Designing a nanobody against 7,8-dihydroneopterin aldolase

The surface this nanobody covers on 7,8-dihydroneopterin aldolase, a folate-pathway enzyme from Actinomycetota, has two parts. One is a proline-rich loop offering nonpolar side chains and exposed backbone. The other is a short stretch where two aromatic residues flank an aspartate. All structures and binding effects described here are computed, not measured.

Target sequence: MSTDSITLTGLRVNAHHGLYDFERENGQDFVIDVTVWLDLSGASDSIDRTINYGELAVEVTDAVATNPVDLIETVAERVAAVVLAHEAAERVQVTVHKPEAPIPVPFTDVAVTLTRSRPARVHA

Starting nanobody: EVQLVESGGGLVQPGRSLTLSCAASGFTVGDYIMGWYRQAPGKQRELVAAIIDDYPMYADSVKGRFTISRDNAKNSIYLQMNSLRPEDTALYYCAARELGTKIFYWGQGTQVTVSS

The target's Pro104 lies among binder residues Ile33, Leu47, Ala50, Ile52, Met57 and Phe104, and its backbone hydrogen-bonds to the binder's Tyr37. CDR3 follows this loop, while CDR2 meets the target's Tyr20, Asp21 and Phe22. Every replacement is made in the template, the best nanobody so far, which is initially the starting sequence.

With Tyr55→Trp in CDR2 and Phe104→Met in CDR3, binding would be expected to suffer. In the template, Tyr55 rests on target Tyr20, and Phe104 covers target Pro104, Val105 and Pro106. The variant cannot be placed reliably, so neither replacement can be singled out, and the template stands.

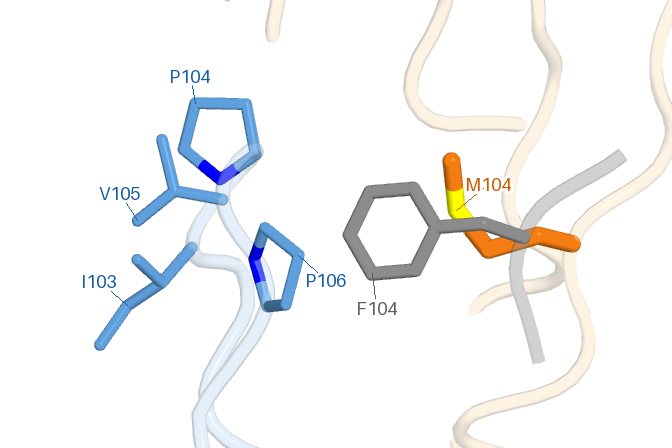
Phe104→Met beside target Pro104, Val105 and Pro106, with the old side chain gray, the new one orange and target residues blue. Dashes in these pictures mark polar contacts in a single prediction; some don't hold up in repeat predictions, and the text doesn't count them.

Predicted affinity for the Asp53→Leu, Arg97→Gln design goes down. Asp53 in CDR2 hydrogen-bonds to the backbone of target Asp21, and Arg97 in CDR3 to that of target Glu100, Ala101 and Ile103. Disturbing these bonds may be the cost, although the new arrangement is uncertain. Neither replacement is kept.

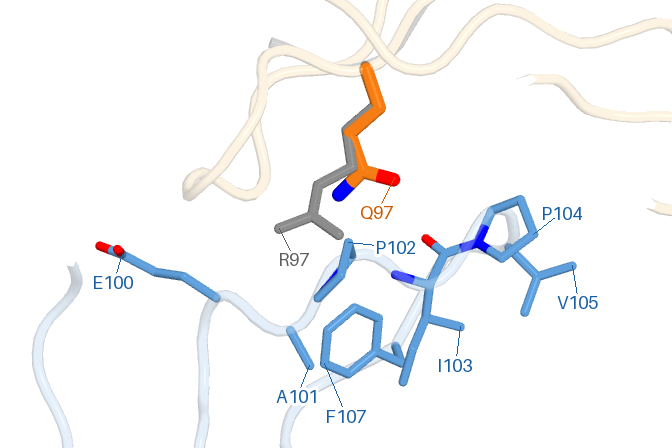
Arg97→Gln, overlaid on the template's pose, near target Glu100, Ala101 and Ile103.

With Asp53→His and Lys102→Thr, the modelled association seems to deteriorate. Lys102 in CDR3 lies against target Phe107 and bonds to the backbone of target Thr108. Threonine has less reach, but no dependable structure shows whether this or the histidine matters more. The pair is dropped.

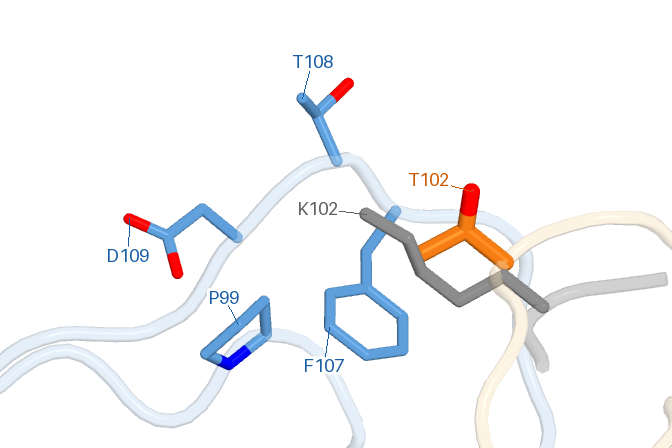
Lys102→Thr near target Pro99, Phe107 and Thr108.

Judged against the template, the Arg97→Lys design's predicted hold is neither firmer nor looser. Lysine keeps the positive charge and the backbone bonds to target Ala101 and Ile103. The bond to target Glu100 disappears, and binder positions 97 and 102 both leave target Phe107, suggesting that these contacts are dispensable here. The template retains arginine.

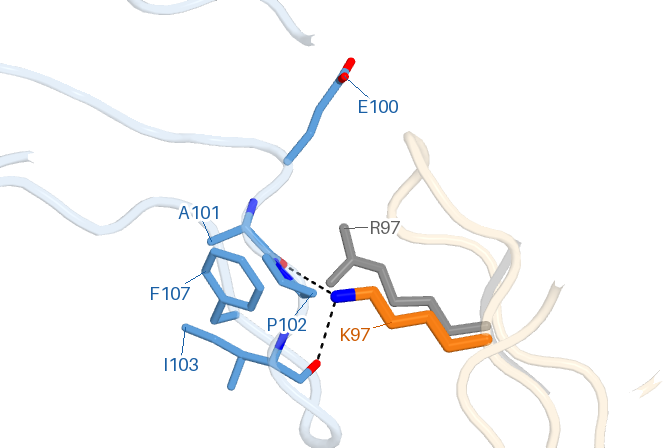
Arg97→Lys beside target Glu100, Ala101, Ile103 and Phe107.

If Arg97→Gly and Phe104→Tyr were made, the prediction is that binding would be compromised. Glycine removes the side chain that reaches the target loop's backbone, while tyrosine brings a hydroxyl to a nonpolar contact. Either could hurt, but the variant's position is unresolved, and it is set aside.

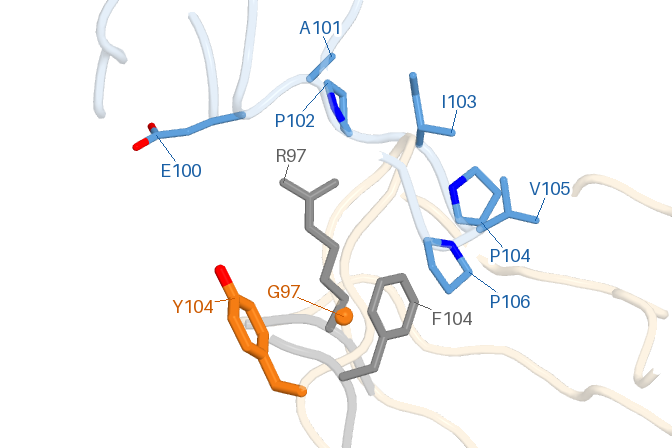
Arg97→Gly and Phe104→Tyr, overlaid on the template's pose, along target Glu100 to Pro106.

Computed affinity falls with Asp53→Leu and Tyr55→Phe. Both original residues touch target Tyr20, and both replacements remove polar groups. No trustworthy complex emerges, so a greasier surface apparently does not suffice beside this aromatic patch. The template is unchanged.

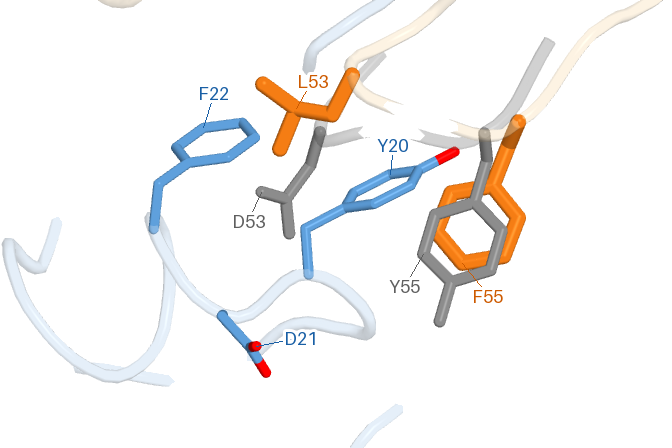
Asp53→Leu and Tyr55→Phe facing target Tyr20, Asp21 and Phe22.

With Asp53→Tyr alone, the predicted association seems to weaken. Aspartate sits against target Tyr20 and Phe22, where another ring might look welcome. The tyrosine cannot be located with confidence, but it may be too bulky to preserve the bond to the target backbone. Aspartate stays.

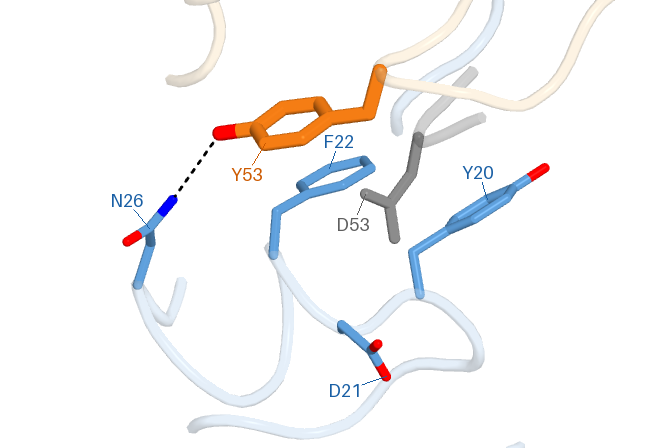
Asp53→Tyr near target Tyr20, Asp21, Phe22 and Asn26.

Compared with the template, the Ile33→Leu, Lys102→Gln design has a looser computed hold. Ile33 in CDR1 touches target Pro102 and Pro104, and leucine branches differently; glutamine removes the charge beside target Phe107. Without a reliable geometry the cause remains open, and both are discarded.

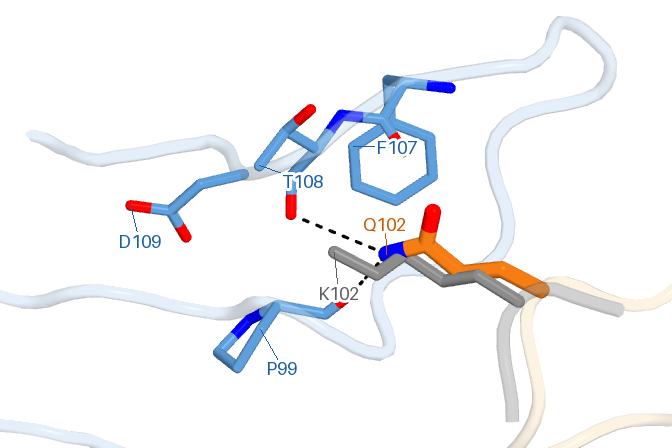
Lys102→Gln near target Pro99, Phe107 and Thr108.

Making Asp53→Lys would be expected to impair binding. Aspartate lies close to the like charge of target Asp21, so reversing its charge looks attractive, yet the variant finds no convincing placement. Lysine cannot accept a backbone hydrogen bond, which may matter more than relieving repulsion. It is not adopted.

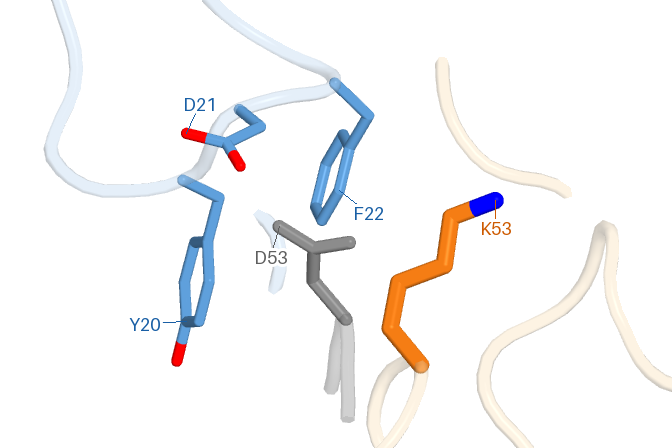
Asp53→Lys beside target Tyr20, Asp21 and Phe22.

Predicted affinity for the Asp53→Glu design goes up. Glutamate keeps the backbone bond to target Asp21 and adds one to target Phe22. Its extra methylene plausibly positions the carboxylate better, even though the like charge remains nearby. Elsewhere, binder Ile52 loses contact with target Phe22 and Pro104, and binder Arg97 with target Phe107. This design becomes the template.

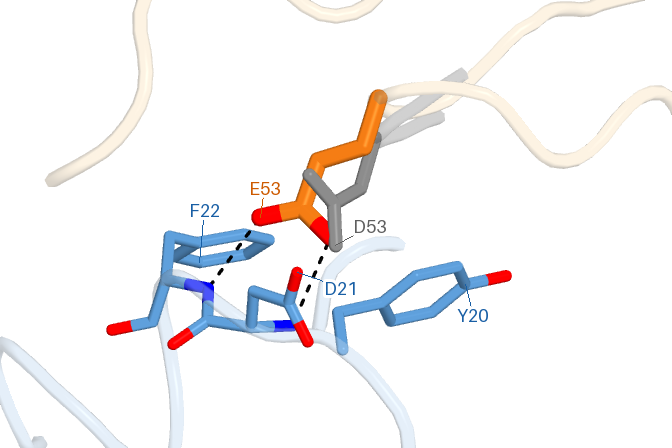
Asp53→Glu beside target Tyr20, Asp21 and Phe22.

With Ile52→Leu and Arg97→Lys, the modelled association seems to improve. Leu52 in CDR2 keeps target Tyr20 and Pro102 and reaches target Phe22, against which binder Glu53 no longer packs. Lys97 retains only the backbone bond to target Ile103, a residue that binder Ile33 now touches too. Lysine alone made little difference earlier, which hints at leucine's fit, but that was in another template. Both replacements are carried forward.

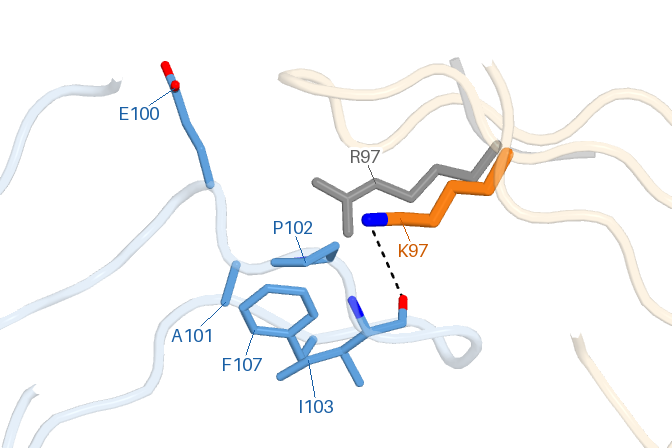
Arg97→Lys alongside target Glu100 to Ile103 and Phe107.

Judged against this template, the Tyr55→Arg, Lys102→Asn design's predicted hold is far firmer. Arg55 still lies on target Tyr20, where a cation could interact favorably with the ring. Lys102 had touched target Phe107 and bonded to the backbone of target Pro99 and Thr108; the shorter Asn102 instead touches target Pro106 and bonds to the Phe107 backbone. Binder Lys97 gains contact with target Pro104 as binder Phe104 loses it, and also bonds to the backbone of target Val105. A closer fit along the loop may contribute, though the two replacements cannot be separated. Both enter the template.

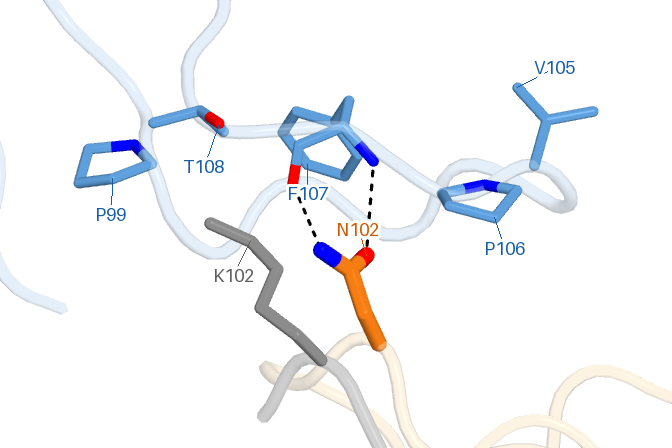
Lys102→Asn near target Pro99, Pro106, Phe107 and Thr108.

Were Arg55→His and Phe104→Leu made, predicted binding would decline. Histidine still meets target Tyr20 but is mostly uncharged. Leucine keeps target Pro106 and loses target Val105, while binder Lys97 now touches that valine without bonding to its backbone. Either replacement could be responsible, and neither is retained.

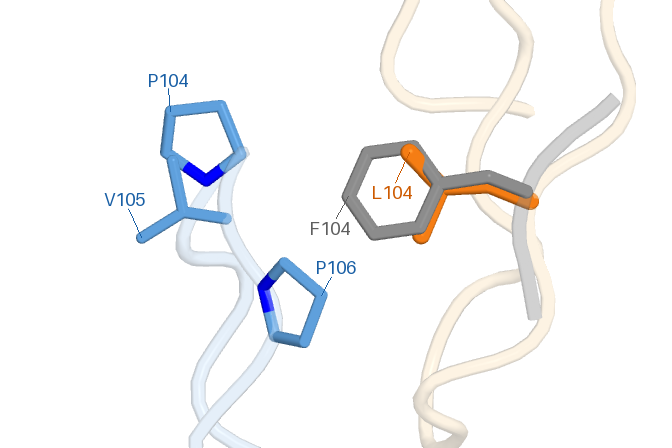
Phe104→Leu beside target Pro104, Val105 and Pro106.

Computed affinity for the Arg55→Tyr, Lys97→His design drops sharply. Tyrosine touches target Leu19 as well as Tyr20. Histidine keeps the bond to target Ile103 but loses the Val105 bond and the Pro104 contact. A poorer grip on the loop, or the loss of positive charge at either position, may explain the fall. The template stands.

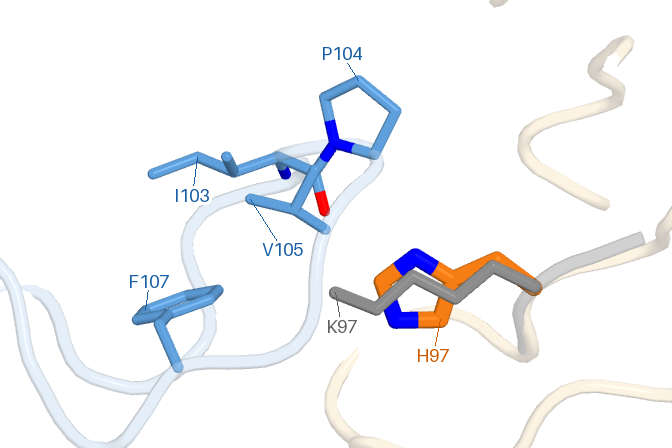
Lys97→His near target Ile103, Pro104, Val105 and Phe107.

With Leu52→Phe and Arg55→Ile, the modelled association seems to deteriorate greatly. Position 52 still meets target Tyr20, Phe22 and Pro102, and position 55 still meets Tyr20, so the contacts do not explain the result. Crowding by phenylalanine and removal of the cation are both possibilities. The pair is rejected.

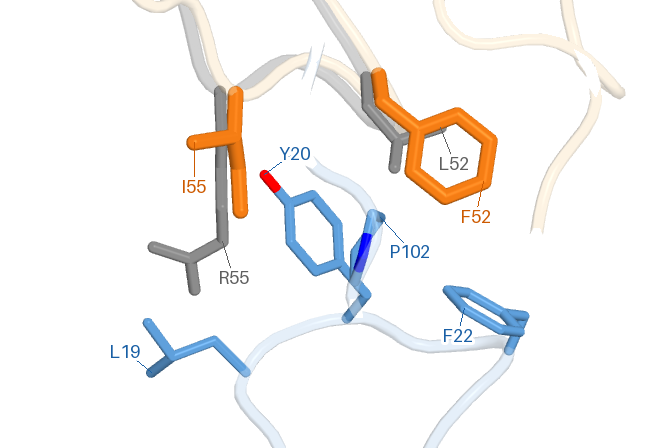
Leu52→Phe and Arg55→Ile near target Leu19, Tyr20, Phe22 and Pro102.

Relative to the template, the Ile33→Val design's predicted hold is looser. Valine, one carbon smaller, keeps target Pro102 and Pro104 but no longer reaches Ile103, and binder Lys97 loses its contact with target Pro104. Isoleucine probably fills this space better, and it stays.

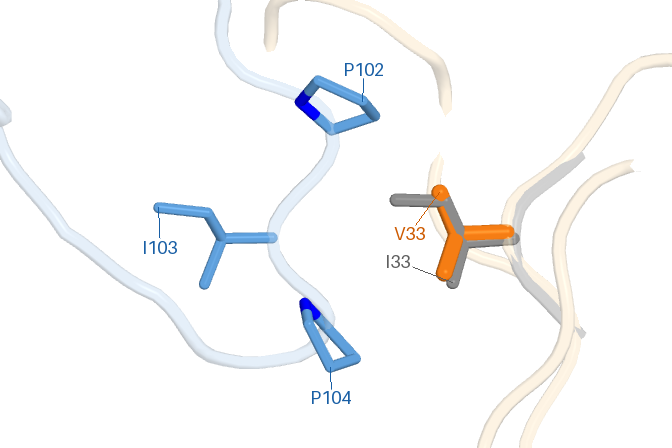
Ile33→Val against target Pro102, Ile103 and Pro104.

The best design overall carries Ile52→Leu, Asp53→Glu, Tyr55→Arg, Arg97→Lys and Lys102→Asn. It is predicted to bind far better than the starting nanobody, with moderate confidence in the modelled interface.

Final nanobody: EVQLVESGGGLVQPGRSLTLSCAASGFTVGDYIMGWYRQAPGKQRELVAAILEDRPMYADSVKGRFTISRDNAKNSIYLQMNSLRPEDTALYYCAAKELGTNIFYWGQGTQVTVSS

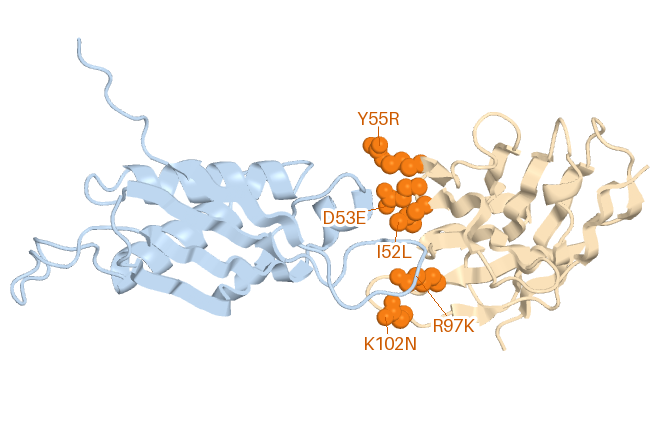
The whole final complex, with the target pale blue, the binder pale orange and side chains that differ from the start as orange spheres.

The predictions favor a binder that surrounds the target's proline-rich loop with nonpolar side chains while hydrogen-bonding to its backbone. On the binder, Ile33, Leu47, Ala50, Met57 and Phe104 supply the packing, and Tyr37, Lys97 and Asn102 supply the bonds. At the target's Tyr20 to Phe22 stretch, they favor aliphatic packing from binder Leu52 and Leu99, Arg55 against the tyrosine ring, and a glutamate at 53 that reaches the backbone despite the neighboring negative charge. Support for Leu52, Arg55, Lys97 and Asn102 comes from paired replacements, and positions 37, 47, 50, 57 and 99 are untested.

The clearest things to avoid are an aromatic or positive side chain at binder position 53 and a smaller one at 33. With less certainty, because they appear only in pairs, the predictions also disfavor removing the positive charge at 97, replacing Arg55 or Phe104, and placing a ring at 52.